User: The target is ribosomal protein S18 acetylase RimI from Paenibacillus.

Target sequence: MPIHIRETRSEDLKQLTALMHDYVVGFYNNPWPGDQAIELLINNLLEQQIGTQFVAEEDGKLIGFATLFFTYSTMKAERVTIMNDLFVTEAFREGETEANLFACCQQYTHEHGCAYMSWITAVTNERAQQLFDRLGAKRGDWVNYSI

Starting minibinder: RRRMEVVSAEEARELAERLLEEGYKAVEVKLDENGIYYVVVFVNEEEDDRYIIMFKPGESEENRRVVEFLEELLRRQ

Co-folded model of the target and the binder:
Amino acid sequence: MPIHIRETRSEDLKQLTALMHDYVVGFYNNPWPGDQAIELLINNLLEQQIGTQFVAEEDGKLIGFATLFFTYSTMKAERVTIMNDLFVTEAFREGETEANLFACCQQYTHEHGCAYMSWITAVTNERAQQLFDRLGAKRGDWVNYSI
Amino acid sequence: RRRMEVVSAEEARELAERLLEEGYKAVEVKLDENGIYYVVVFVNEEEDDRYIIMFKPGESEENRRVVEFLEELLRRQ
């Protein structure tokens, strides 16, 4: 069955919420913010003002997604995107789906006149790091802080 | 408004034909910066909509004919 990468639609809401639960809770073992909070975020992203989402679909089933947010580079005085999420269910990670989602995010960033797309991944996630290296990404040399 | 999909080459041709029937016109066909994906931009001025199709051209003769079809659309418009 072919796998399609496309922008989200309002009809995706329930499946995408469930897929994001697998990501947040199942993959990252983080607390769930709640269905209502996640659905509000999905709806805001559907408006394509703060960013967008893409889904990977096989035969009506969502098997992956990506989330982009817009922000700015003050150094360039230009918009940029942050690829906040890139997730494919385990059964589909050995194919091209992650790379195709990434390519879609990269092209979206280009089409919106953004200077670049940036993202982070865990230092212990060697699989993701190898994927991004193969895709031609440049590793950063900044430390990520939060409070 | 922008919409974007990654599809197979066979699906790219079918989607392009459907978009033409819906009043879209091809305005750009190019290989992406990495040389991996063909990017085809369709515009419908009445709907103020851009529809972007991406696909890997691959090496098959069928995919080459899809690329030729799309490039021909751009030349005629």

Every structure and binding verdict here comes from prediction, not measurement.

The first round makes binder edits E11N and D32A. Helix residue E11 rests against target P2 and hydrogen-bonds to target H4, while loop residue D32 grazes target Q107. What happens to affinity?

Advisor: Predicted affinity falls, so the starting design remains the running best. No reliable bound arrangement emerges. Losing the H4 bond may matter, but the edits cannot be judged separately.

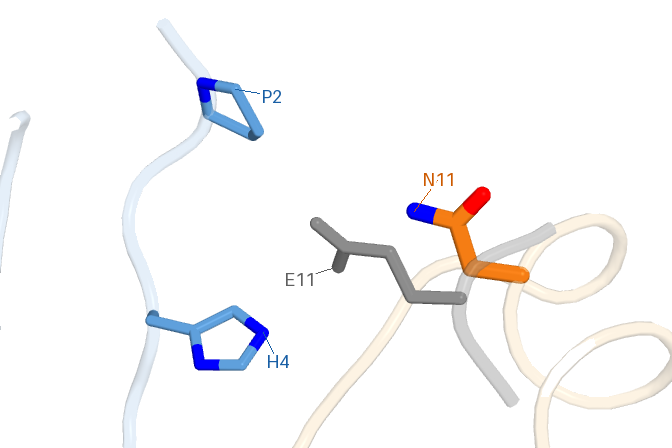
E11N near target P2 and H4, with the old side chain gray, the new one orange and target residues blue. In every panel, a dashed line is a polar contact in that particular model; the discussion ignores those that don't recur across predictions.

User: Binder I52, in strand 4, lies against target E111. Would dropping I52T mean missing a better binder?

Advisor: No, it is predicted to bind about the same and is set aside. Threonine hydrogen-bonds to E111, and binder K30 to target H110, but binder R2 and V6 lose some packing, perhaps cancelling the gain.

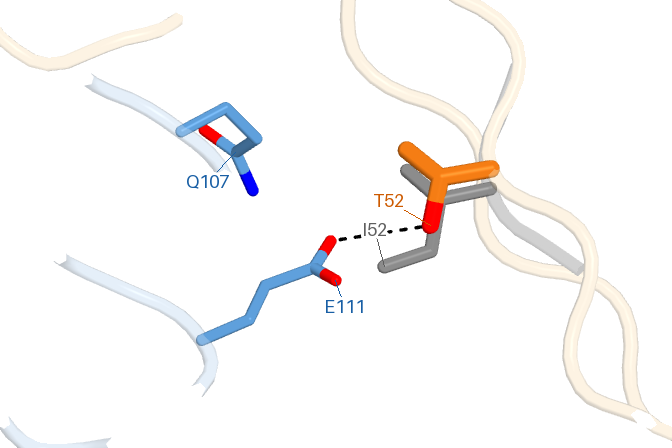
I52T beside target Q107 and E111.

User: Binder loop residue K56 forms a salt bridge with target E96. Is K56P better, worse or the same as the running best?

Advisor: Worse in the prediction, with no dependable placement on the target, so K56 stays. Proline removes the positive charge and restricts the backbone, and either could be responsible.

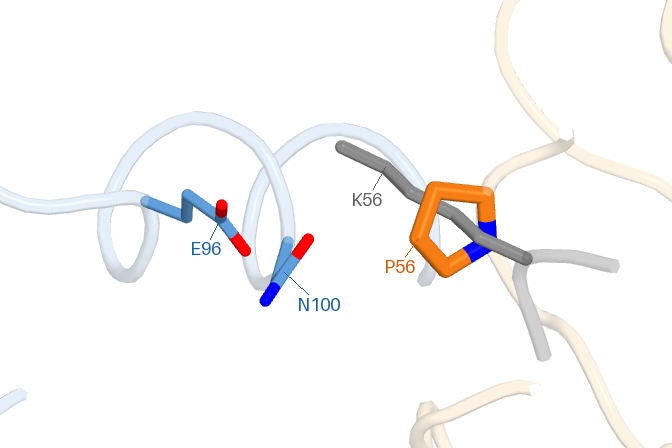
K56P with target E96 and N100.

User: In strand 1, binder R2 leans on target E111 and hydrogen-bonds to its backbone. Can R2T be regarded as beneficial?

Advisor: Yes, it is predicted to be beneficial and becomes the running best. T2 nestles against target Y108 and H112, hydrogen-bonds to H112, and reaches target Q48 through a backbone hydrogen bond. Binder R3 now touches target E7, and binder M4 pairs with E7 backbone to backbone. In this design, the shorter, strand-friendly threonine may help the strands align.

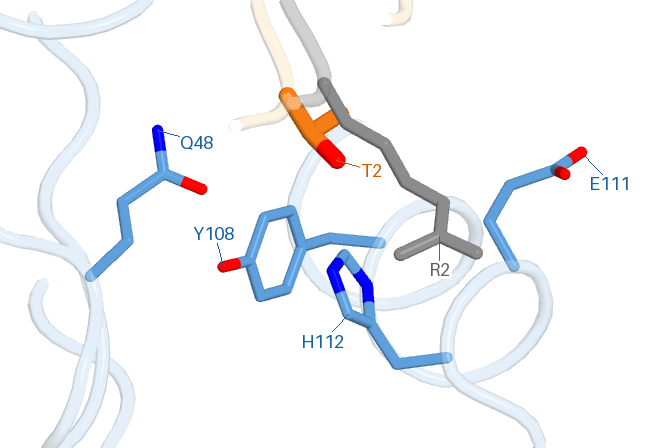
R2T among target Q48, Y108, E111 and H112.

User: Binder loop residue Y37 hydrogen-bonds to target N100 and touches target A103. What does Y37H do to affinity?

Advisor: Predicted affinity holds steady, and Y37 is retained. Histidine keeps the N100 bond without the A103 contact, suggesting that this packing contributes little.

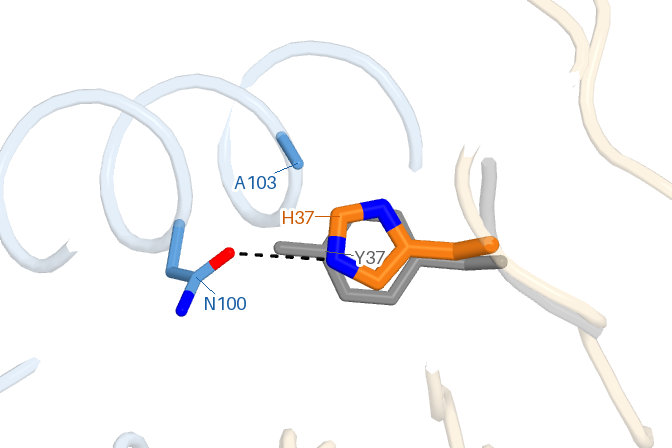
Y37H next to target N100 and A103.

User: This round combines D32N and I52T. Binder D32 brushes target Q107, and I52 sits against target E111. Would I miss a better binder by skipping it?

Advisor: Yes, keep it: modelled binding improves, making this the running best. T52 both touches and hydrogen-bonds to E111, while N32 has no lasting target contact. Binder E28 no longer sits near the like-charged E111, though binder E33 and N34 lose bonds to target Q106. A hydroxyl partner and less repulsion may suit E111, but I52T alone made no clear difference earlier, so the gain belongs to the pair in this background.

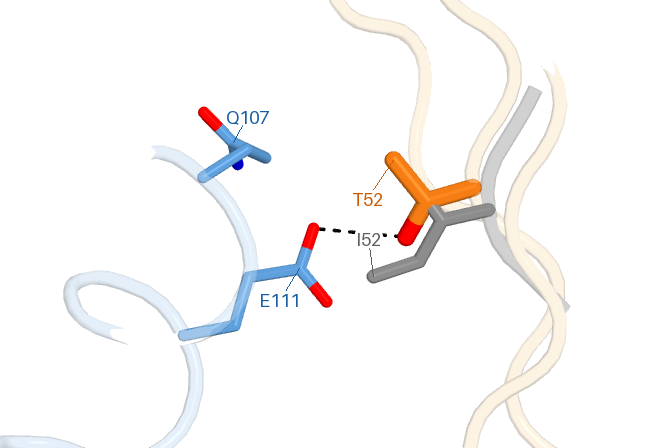
I52T facing target Q107 and E111.

User: Binder E5, in strand 1, lies along target R6. How does E5V compare with the running best?

Advisor: It is predicted to bind better and is carried forward. Valine still contacts R6, binder V7 now meets target H4, and binder E11 regains its hold on H4. Although glutamate would complement arginine's charge, valine favors strand geometry and may settle this stretch against the target.

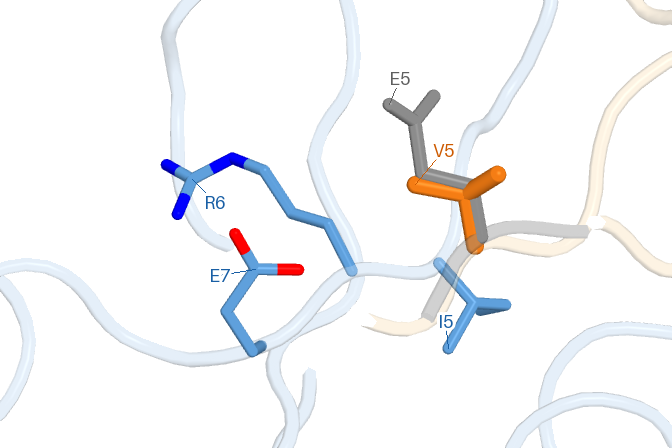
E5V alongside target I5, R6 and E7.

User: Next come M4F and M54L. Binder M4 pairs with target E7 and tucks among target F54, C104, Q107 and Y108. Binder M54, in strand 4, covers target A103, C104 and Q107. Is the combination beneficial?

Advisor: No, it is predicted to be strongly detrimental and is discarded. F4 keeps the E7 pairing but trades C104 for target E111, and L54 reaches only A103. Binder T2 also loses target Q48 and Y108. A rigid ring and a branched leucine may follow the target helix less well than the methionines, though neither edit is isolated.

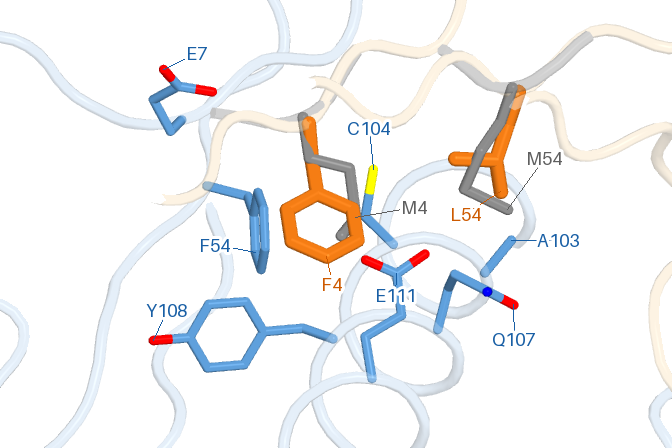
M4F and M54L amid target E7, F54, A103, C104, Q107, Y108 and E111.

User: Binder loop residue I36 has no consistent contact with the target. What happens to affinity with I36L?

Advisor: Computed affinity is about unchanged, so I36 stays. Leucine finds no stable partner either, which probably explains why this conservative swap matters so little.

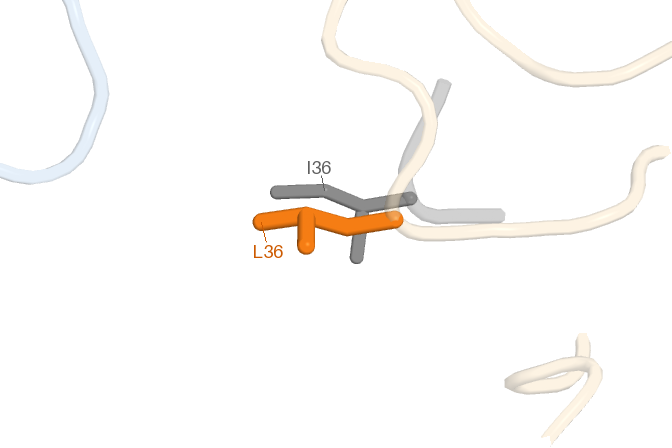
I36L, with no target residue close enough to draw.

User: Now T2R with M4I. Binder T2 contacts target Q48, Y108 and H112, while M4 pairs with target E7 and fills the patch around target F54. Would dropping this variant cost me a better binder?

Advisor: No, drop it, because predicted binding declines. R2 forms a salt bridge with target E111 and still touches H112, but leaves Q48 and Y108. I4 occupies the patch without the backbone bonds to E7. Weaker strand pairing is a plausible cause, which cannot be assigned to either edit alone.

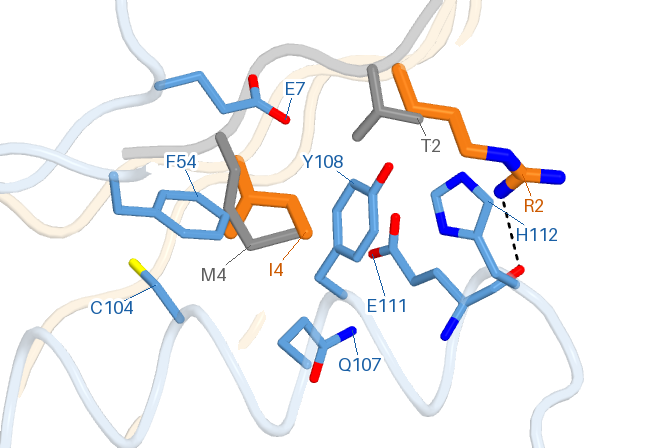
M4I and T2R with target E7, F54, C104, Q107, Y108, E111 and H112.

User: This round pairs T2R with V5E. Binder T2 sits by target Q48, Y108 and H112, and V5 against target R6. Better, worse or the same?

Advisor: Far worse by prediction, so neither is kept. R2 bridges to target E111 and touches H112, but E5 only skims target I5 and R6, and binder V7 and E11 lose their packing against target H4. Undoing both earlier gains appears to loosen this stretch despite the salt bridge.

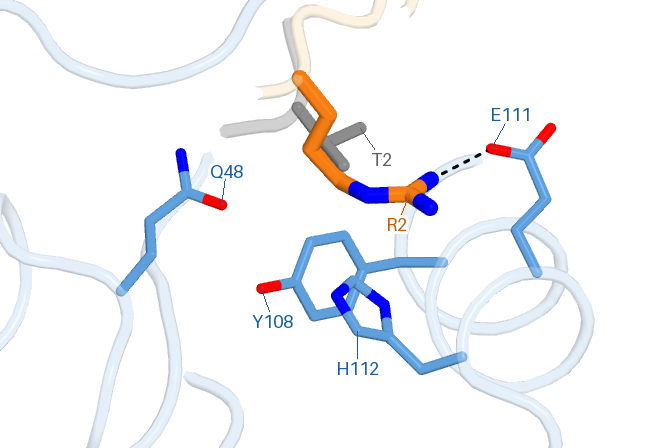
T2R near target Q48, Y108, E111 and H112.

User: Consider R1S, T2R and E11A. Binder R1 grazes target Q48, T2 meets target Q48, Y108 and H112, and E11 hydrogen-bonds to target H4. Do these edits help engagement?

Advisor: No, they are expected to harm it, and the running best stands. S1 and A11 make no sustained contact, R2 bonds to the backbone of target E111, and binder M4 loses its backbone pairing with target E7. The combination may weaken the grip at both ends of strand 1.

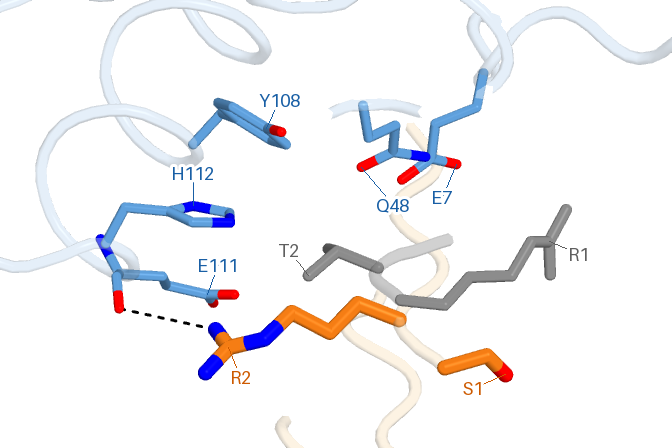
T2R and R1S by target E7, Q48, Y108, E111 and H112.

User: Next are M4I, V6Y and E59D. Binder M4 pairs with target E7 and fills the F54 patch. Binder V6, on the same strand, pairs with target I5 and touches target N100, while loop residue E59 has no regular target partner. How does affinity respond?

Advisor: Predicted affinity rises, and all three enter the running best. I4 keeps the patch and some backbone bonding to E7, and adds target E111. Y6 preserves valine's contacts. Binder R50, T52 and K56 gain contacts with target E111, Q107 and N100 respectively, while binder T2 loses target Q48 and Y108. The binder may sit more snugly on the target helix, but no single edit earns the credit, and M4I also appeared in a losing pair.

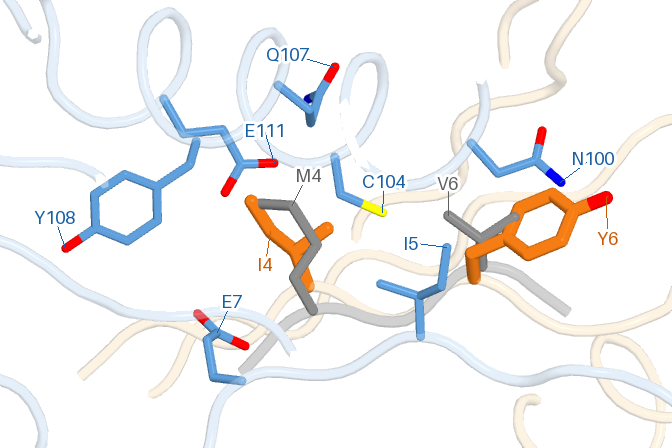
M4I and V6Y against target I5, E7, N100, C104, Q107, Y108 and E111.

User: This round makes V5E, V39L and M54N. Binder V5 touches target R6, V39 in strand 3 touches target Q107, and M54 spans target A103, C104 and Q107. Would omitting it mean missing a better binder?

Advisor: No, leave it out: predicted binding drops sharply, and no trustworthy complex emerges. Replacing nonpolar contacts with glutamate and asparagine could be costly, but there are no new contacts to show which edit matters.

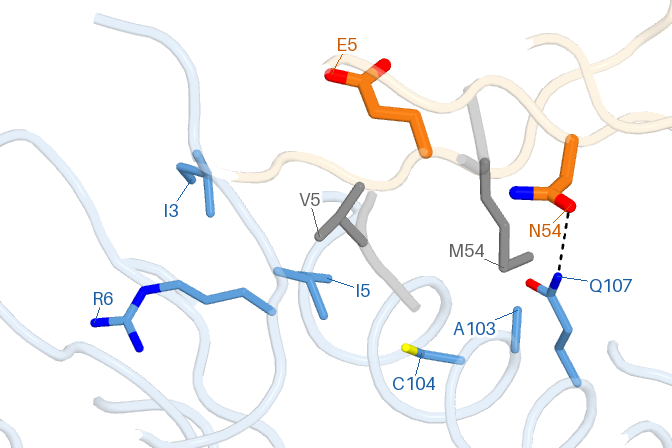
M54N and V5E with target I3, I5, R6, A103, C104 and Q107.

User: Now T2R, Y6V and F42L. Binder T2 touches target H112, Y6 meets target I5 and N100, and F42 in strand 3 lacks a steady target partner. Is this better, worse or the same?

Advisor: Modelled binding is worse, so the edits are not kept. R2 bonds to the backbone of target E111, V6 keeps tyrosine's contacts and adds target C104, and L42 stays unengaged. Binder V39, M54 and K56 lose contacts with target Q107, C104 and N100 respectively, suggesting poorer seating on the helix.

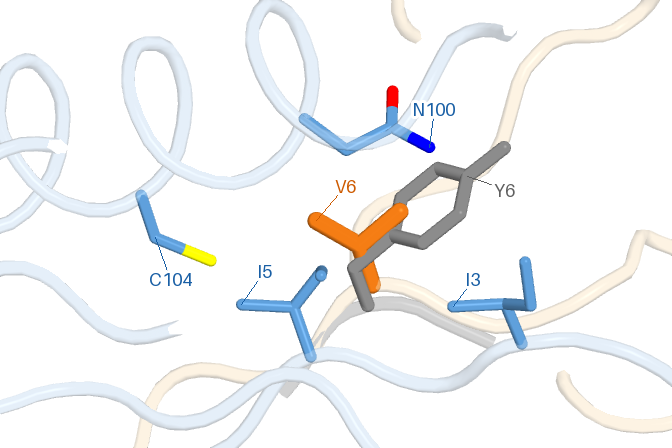
Y6V beside target I3, I5, N100 and C104.

User: Binder T2 rests on target H112. Can T2R by itself be regarded as beneficial?

Advisor: No, it is predicted to be inconsequential, and T2 stays. R2 exchanges H112 for a bond to the backbone of target E111, and binder I4 loses target C104. Threonine's earlier advantage thus seems to depend on the surrounding sequence, and the previous round's decline probably involves Y6V or F42L.

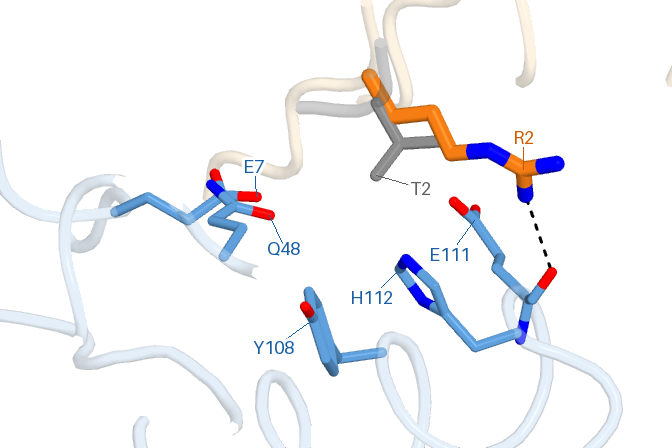
T2R with target E7, Q48, Y108, E111 and H112.

User: Which design is best overall, and what does this target want from a binder?

Advisor: The best carries R2T, M4I, E5V, V6Y, D32N, I52T and E59D. It is predicted to bind far better than the start, with a confidently modelled interface.

Final sequence: RTRIVYVSAEEARELAERLLEEGYKAVEVKLNENGIYYVVVFVNEEEDDRYTIMFKPGDSEENRRVVEFLEELLRRQ

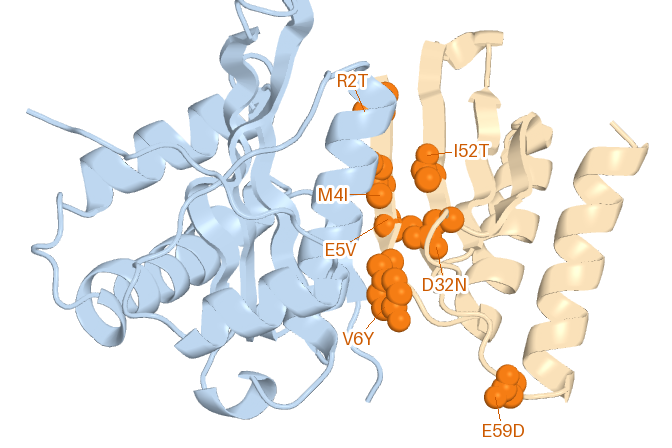
The final complex, with the target pale blue, the binder pale orange and side chains that differ from the start as orange spheres.

The predictions favor a binder strand that makes backbone hydrogen bonds with target I5 and E7. Along it, they favor methionine or isoleucine at position 4 for the patch of target F54, C104, Q107 and Y108, and valine at 5 against target R6. Tyrosine at 6 is supported only in combination, and threonine at 2 helps or is neutral depending on background. Just beyond the strand, binder E11 supplies a polar partner for target H4.

Against the target helix, the favored design has nonpolar V39 and M54 by target Q107, with polar groups around them: binder Y37 for target N100, binder K56 for target E96, and binder R50 and T52 for target E111.

The predictions argue against proline at binder position 56 and glutamate at 5. Phenylalanine at 4 and leucine or asparagine at 54 also warrant caution, although their large predicted losses all come from combined edits.